Interface mutations in a minibinder against Holliday junction resolvase

The site on Holliday junction resolvase posed a mixed chemical problem: a binder had to cover aliphatic and aromatic side chains spread over strands and loops while accommodating the charges and backbone polar groups among them. All structures were predicted, and the binding outcomes were computed from them rather than measured.

Target sequence: MFSNKKGYRVERKIRLMLSESGWHVIRSGGSLGEYDLIAFKRKKCVFFQVKSTSKKSLYYYGYSKPSFFGFPFLLVVDFGYGNIRILKPKKRVRSTEGEKFKEYLRKNT

Starting minibinder, 91 residues: SLEEEIKELEENIKLLKKAEKKFKKLAKKNPGNTELKQNERALKALIKEFKRALKRAKKNGIDIKDYVEFAKLLVKNARKLIKKYEKELND

Here is the predicted structure of the unmutated complex.
């Protein structure tokens, strides 16, 4: 129950950040999907799984391929304290890995 | 123009509906394939979103250029995936 509430708030934060950057965002609508969000802008489309943790590392055992439905698939991990990372899926994600999500959004404006 | 974008989105929605039918058939033939089920669900949700955008464009004149561009990419990707599955899953 608490993980669903926290996960929902983090997903909403990521969705709003995407929207503020000009992306159109679609939610998966289910808790048992391989992705949480689909975002698109012009000729770009990306499928996202959103995760959060209070720890220094996230262990990820979900969908691990670099694409979903023919489009890039990326993890967005909120480590707290403004540290949000985006990267290709991998089993262990440390809080210093990947690209800062805000930089990813700037580059893709 | 908005009129051209509306027509283009309508055409791509028709193609996506045809692709959805093929994904549904493939998923029924391969009930243990979770990827097929997820692809069908994703396509269904996207078609609904495109229909909403089309409705708003017709009623309120909103810009749908991004929806048109995405729908065209989705048609291309859906067709590639169907061909892939038909080769790998069908005899």

The starting design met the site mainly through its second and third helices. Each new design was made from the baseline, the best design up to that point.

L46R+E49D+Y67I was predicted to be neutral for binding. Binder Arg46 kept the leucine's packing against target Ile38 and added a hydrogen bond to target Tyr35, whereas the smaller Asp49 and Ile67 only grazed target Ile26 and Phe40, respectively. Gains and losses may have cancelled, and the baseline was unchanged.

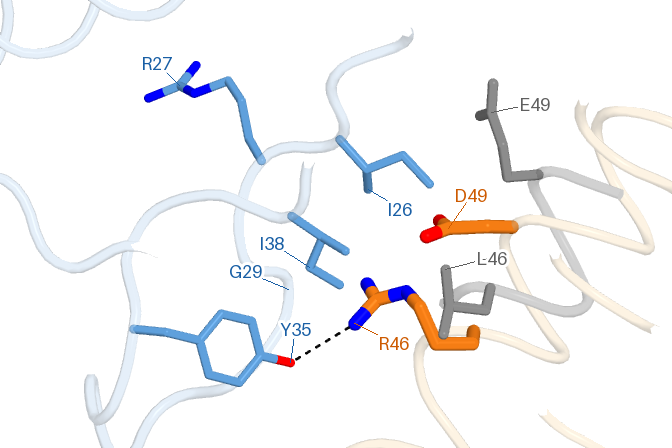
L46R+E49D near target Ile26, Tyr35 and Ile38, with old side chains in gray, new ones in orange and target residues in blue. Dashes in these pictures mark polar contacts in a single prediction; the text follows the consensus of the predictions, so the two can differ.

The E49D mutation alone compromised predicted affinity and was dropped. Binder Glu49 in helix 2 had rested against target Ile26, but aspartate, a methylene shorter, made no lasting contact. Reach therefore seemed to matter here, and the accompanying mutations in the previous design may have offset its loss.

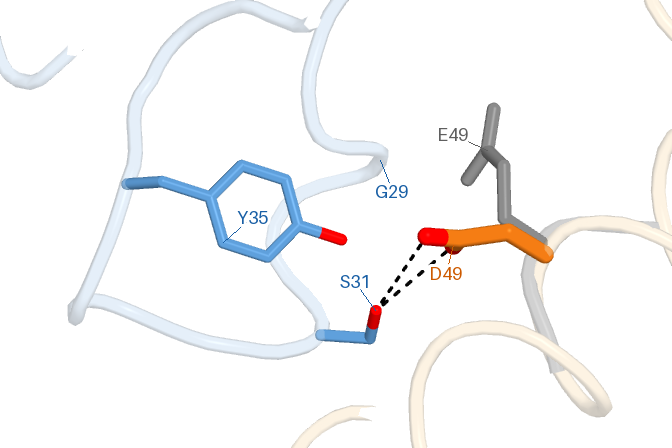
E49D near target Gly29, Ser31 and Tyr35, with the old binder superimposed on the new pose.

Under L43F, modelled affinity held steady. Leucine and phenylalanine at this helix 2 position both lay against the target loop residue Phe69, suggesting that either hydrophobic side chain served. The binder kept Leu43.

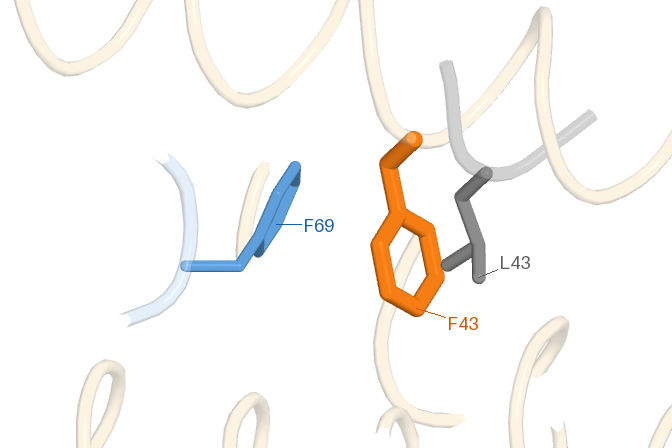
L43F beside target Phe69.

As for D66E, the binder was expected to bind about as well as before. Glutamate in helix 3 preserved the hydrogen bond and packing with target His24 and also reached target Phe40. Elsewhere, binder Arg41 formed a salt bridge with target Glu34. These additions brought no evident benefit, and the mutation was not kept.

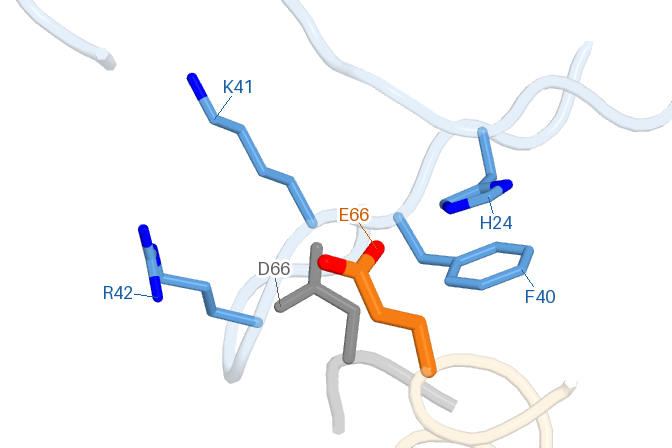
D66E with target His24, Phe40, Lys41 and Arg42.

Y67W was predicted to be highly favorable for binding and became the baseline. Binder Tyr67 in helix 3 had contacted target His24 and Phe40, whereas tryptophan spanned target Ile26 and Phe40. The larger indole probably covered this hydrophobic strand surface more fully. In helix 2, binder Asn39 also gained a hydrogen bond to the backbone of target Phe69, and binder Ala42 met target Tyr35.

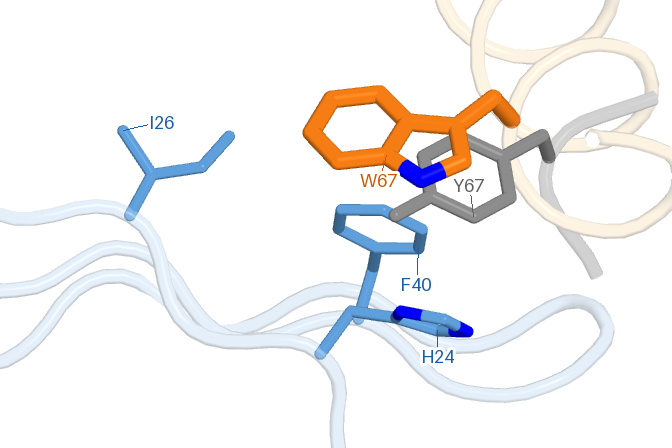
Y67W with target His24, Ile26 and Phe40.

The F70A mutation severely compromised computed affinity and was discarded. Binder Phe70 in helix 3 had touched target Phe40, Cys45 and Phe71, linking the strands to the aromatic loop, but alanine reached only Phe40. A methyl group presumably left this space underfilled, and a new salt bridge between binder Glu35 and target Lys65 did not compensate.

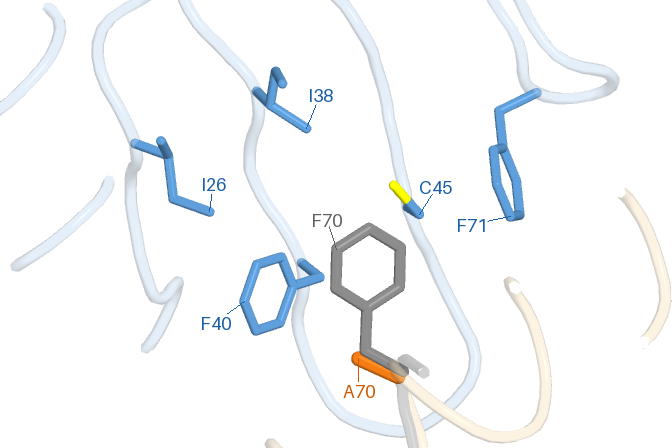
F70A among target Ile38, Phe40, Cys45 and Phe71.

Under F23I+D66T+L74K, predicted affinity fell sharply, and the baseline stood. Binder Phe23 and Leu74 had both contacted target Phe69, and binder Asp66 had hydrogen-bonded to target His24. The variant could not be placed reliably, so its contacts offered no explanation. Burying a lysine charge beside an aromatic ring could have been costly, but no mutation was isolated.

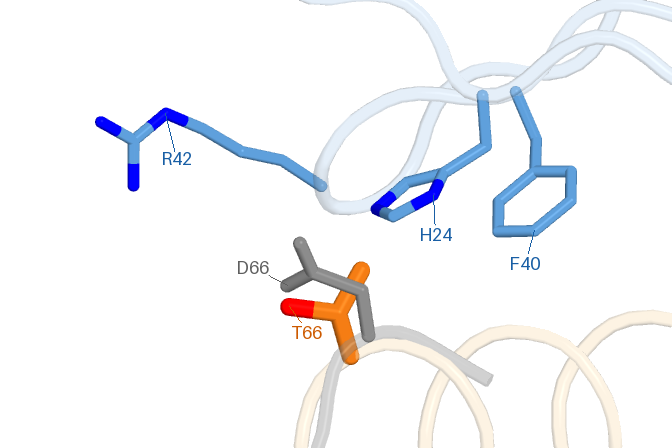
D66T near target His24, Phe40 and Arg42, with the variant superimposed on the earlier design's pose.

With F23I+E35K+L74F, the binder ended up binding worse in the model, and the set was rejected. Binder Ile23 in helix 1 scarcely reached target Phe69, and binder Lys35 lost the glutamate's faint contacts with target Tyr63, Lys65 and Ser67. Binder Phe74 kept target Phe69 and added Phe71. Thinner packing or repulsion from target Lys65 may have contributed.

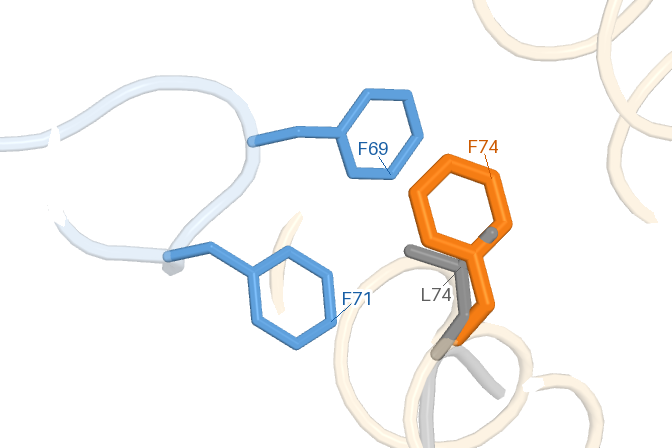
L74F, from the triple mutant, beside target Phe69 and Phe71.

W67I+F70M+L73Y was computed to be strongly unfavorable for binding and was not kept. Binder Ile67 gave up the tryptophan's packing on target Ile26 and Phe40, and binder Met70 held target Phe40 and Cys45 but not Phe71. Binder Tyr73 added a hydrogen bond to the backbone of target Lys43, apparently too little to offset removing both aromatic side chains.

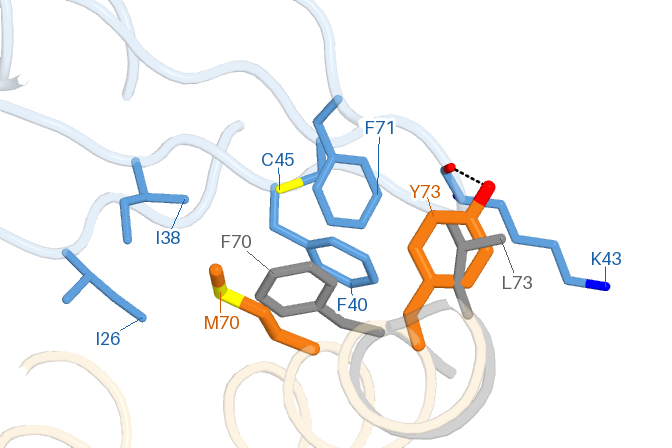
F70M+L73Y with target Phe40, Lys43, Cys45 and Phe71.

The L74F mutation alone spared predicted affinity but was not adopted. The helix 3 phenylalanine again contacted target Phe71 as well as Phe69, while binder Asn39 lost its backbone hydrogen bond to the latter. This tolerance suggested that the decline under F23I+E35K+L74F had involved F23I, E35K or both.

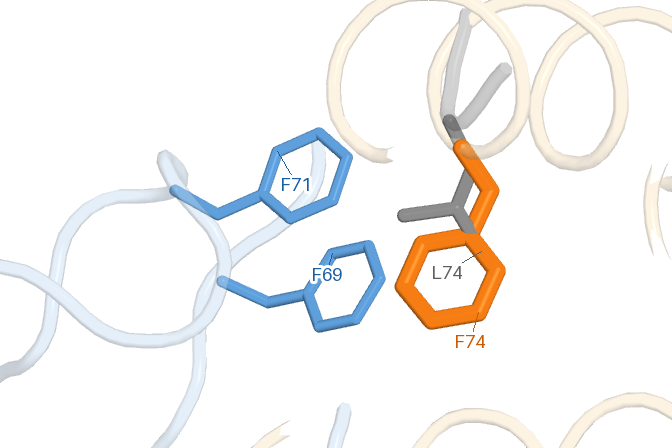
L74F alone beside target Phe69 and Phe71.

Under Q38R+K58R+F70A, modelled affinity dropped steeply, leaving the baseline in place. Binder Arg38 in helix 2 kept the glutamine's contacts with target Glu34, Tyr63 and Phe68 and formed a salt bridge with Glu34. Binder position 58 made no stable contact before or after. F70A again stripped packing from target Cys45 and Phe71 and, given its effect alone, was the likely cause.

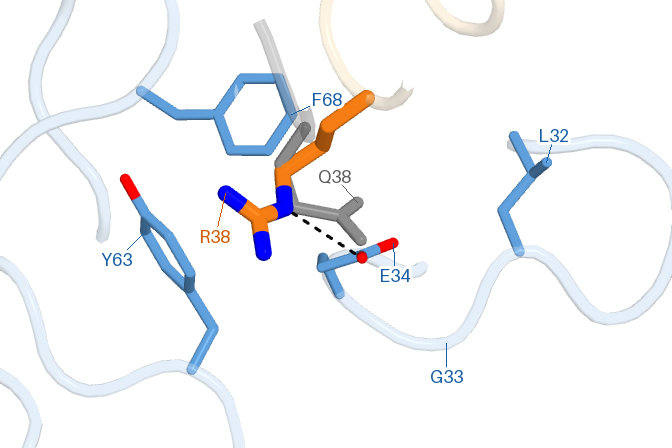
Q38R with target Glu34, Tyr63 and Phe68.

As for Q38F+A78M+L81M, the binder was predicted to bind worse, and the mutations were set aside. Binder Phe38 stayed against target Glu34 and Tyr63 but lost Phe68, and its ring offered the carboxylate no hydrogen-bond donor. Both helix 3 methionines contacted target Phe69, as their predecessors had. The contacts did not single out a cause.

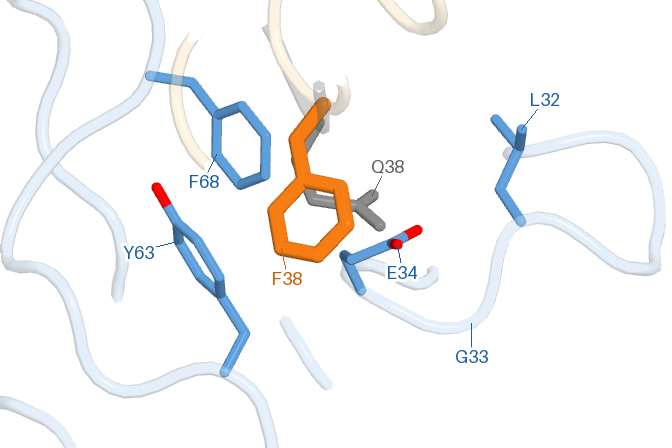
Q38F with target Glu34, Tyr63 and Phe68.

Q38K+N39S+F70A was very unfavorable for computed binding and was discarded. Binder Lys38 formed a salt bridge with target Glu34 but left Tyr63. Binder Ser39 still touched target Phe69, without the asparagine's backbone hydrogen bond or its contact with target Phe68. As with arginine, a complementary charge did not appear to repair the cavity left by F70A.

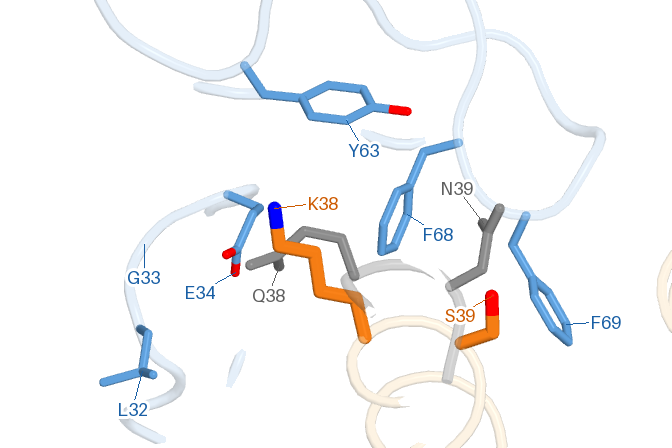
Q38K+N39S with target Glu34, Tyr63, Phe68 and Phe69.

The Q38E+N39S+F70A mutations greatly compromised predicted affinity and were also dropped. Binder Glu38 lost the glutamine's packing and brought a negative charge close to target Glu34, while binder Ser39 and Ala70 behaved as before. Designs with either charge at position 38 had now suffered large losses, which pointed to their shared F70A mutation as the main liability.

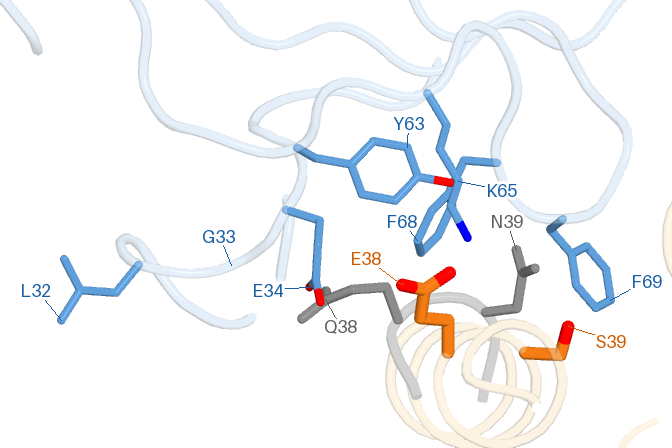
Q38E+N39S with target Glu34, Lys65, Phe68 and Phe69.

Under D66L, expected affinity was essentially unchanged, and the binder retained Asp66. Leucine gave up the hydrogen bond to target His24 but lay against that residue and target Arg42. Together with D66E, this suggested that the position needed neither a negative charge nor that hydrogen bond, provided some packing remained.

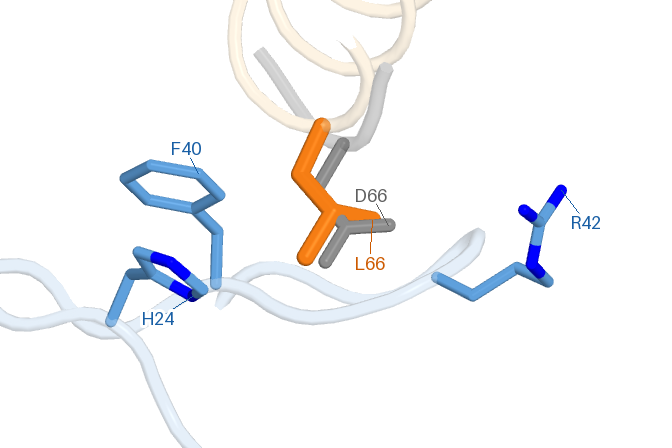
D66L with target His24, Phe40 and Arg42.

With N77L, the binder ended up binding far worse in the prediction, so the baseline stood. Binder Asn77 in helix 3 had hydrogen-bonded to the backbone of target Phe69 while contacting target Phe69 and Phe71. Leucine kept those contacts but could not form the bond, and binder Leu43 and Ala78 lost their hold on target Phe69. The amide probably satisfied a covered backbone group and helped seat the loop.

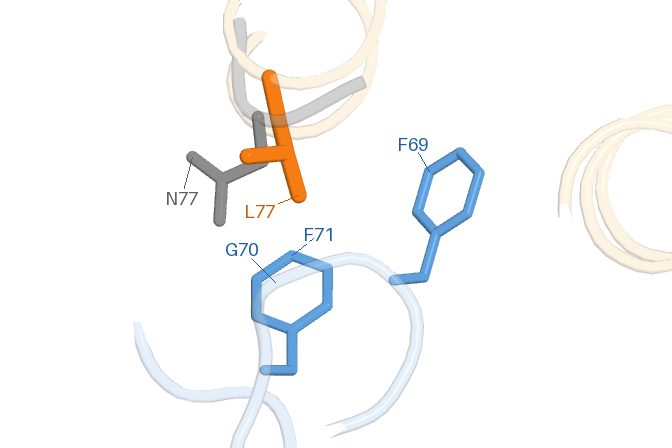
N77L with target Phe69, Gly70 and Phe71.

F23L+Q38N+A42K was modelled as highly unfavorable for binding and was rejected. Binder Leu23 no longer held target Phe69, and the shorter Asn38 merely brushed target Glu34, losing target Tyr63 and Phe68. Binder Lys42 kept the alanine's contacts with target Tyr35 and Phe68, adding target Leu32 and a salt bridge to Glu34. Lost aromatic packing may have outweighed these gains, although the lysine's bulk could also have interfered.

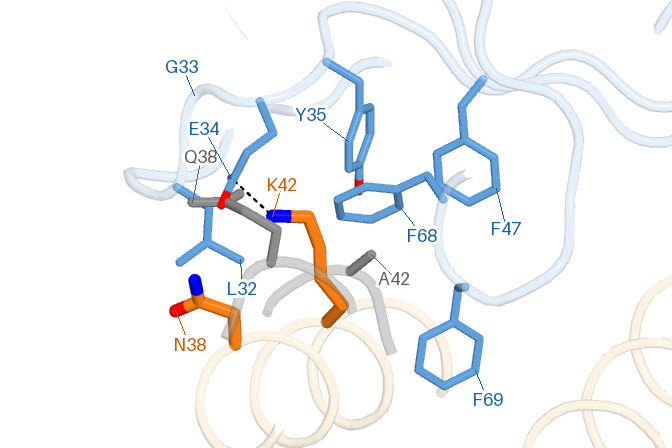
A42K+Q38N with target Leu32, Glu34, Tyr35 and Phe68.

The A45L+E69N+D91I mutations boosted predicted affinity and were carried forward. Binder Ala45 in helix 2 had only grazed target Tyr35, whereas leucine settled against target Ile26 and Ser28. In helix 3, binder Asn69 replaced the glutamate's marginal contacts with a hydrogen bond to the backbone of target Arg42. Binder position 91 made no persistent contact in either form. Wider hydrophobic coverage and the new bond were both plausible contributors, but their effects were not separated.

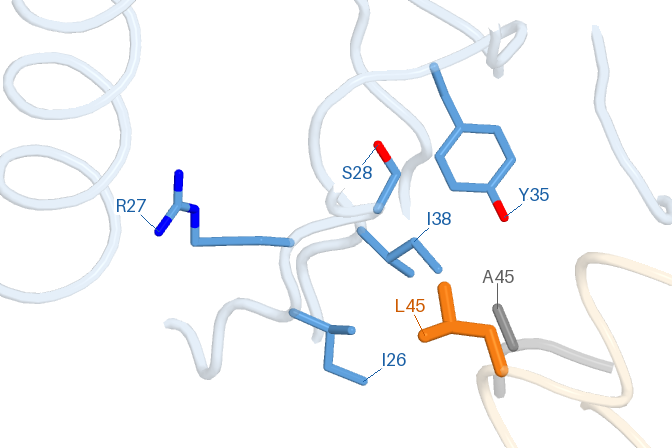
A45L with target Ile26, Ser28, Tyr35 and Ile38.

The best design overall thus carried A45L+Y67W+E69N+D91I and was predicted to bind far better than the starting design, with a confidently modelled interface.

Final sequence: SLEEEIKELEENIKLLKKAEKKFKKLAKKNPGNTELKQNERALKLLIKEFKRALKRAKKNGIDIKDWVNFAKLLVKNARKLIKKYEKELNI

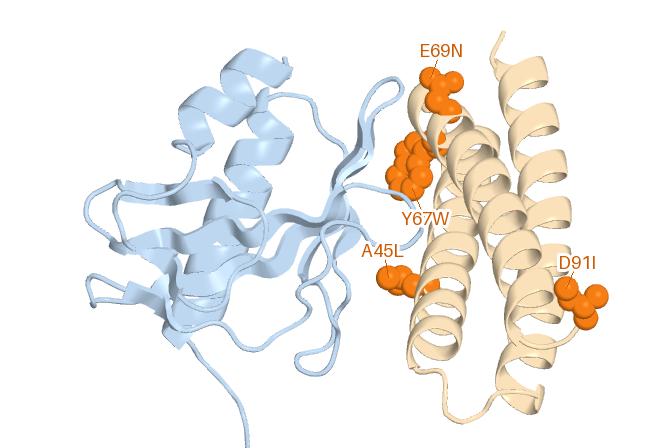
The final complex, with the target in pale blue, the binder in pale orange and side chains that differ from the start as orange spheres.

The predictions favored a binder whose third helix combined large aromatic side chains with a well-placed amide. The clearest support was for binder Trp67 over target Ile26 and Phe40, binder Phe70 against target Phe40, Cys45 and Phe71, and binder Asn77 bonded to the backbone of the target's Phe69 loop. Binder Glu49 was preferred to the shorter aspartate beside target Ile26. Evidence for binder Leu45 on the strand surface, binder Asn69 at the backbone of target Arg42 and binder Phe23 against target Phe69 came only from combined mutations.

The models tolerated leucine or phenylalanine at binder positions 43 and 74, and aspartate, glutamate or leucine at position 66. They disfavored shrinking the central aromatic residues or exchanging the position 77 amide for a hydrocarbon of similar size. New salt bridges to target Glu34 did not rescue designs that had lost aromatic packing, so the predictions favored securing hydrophobic coverage and the loop's backbone bond to binder Asn77 before adding charge pairs.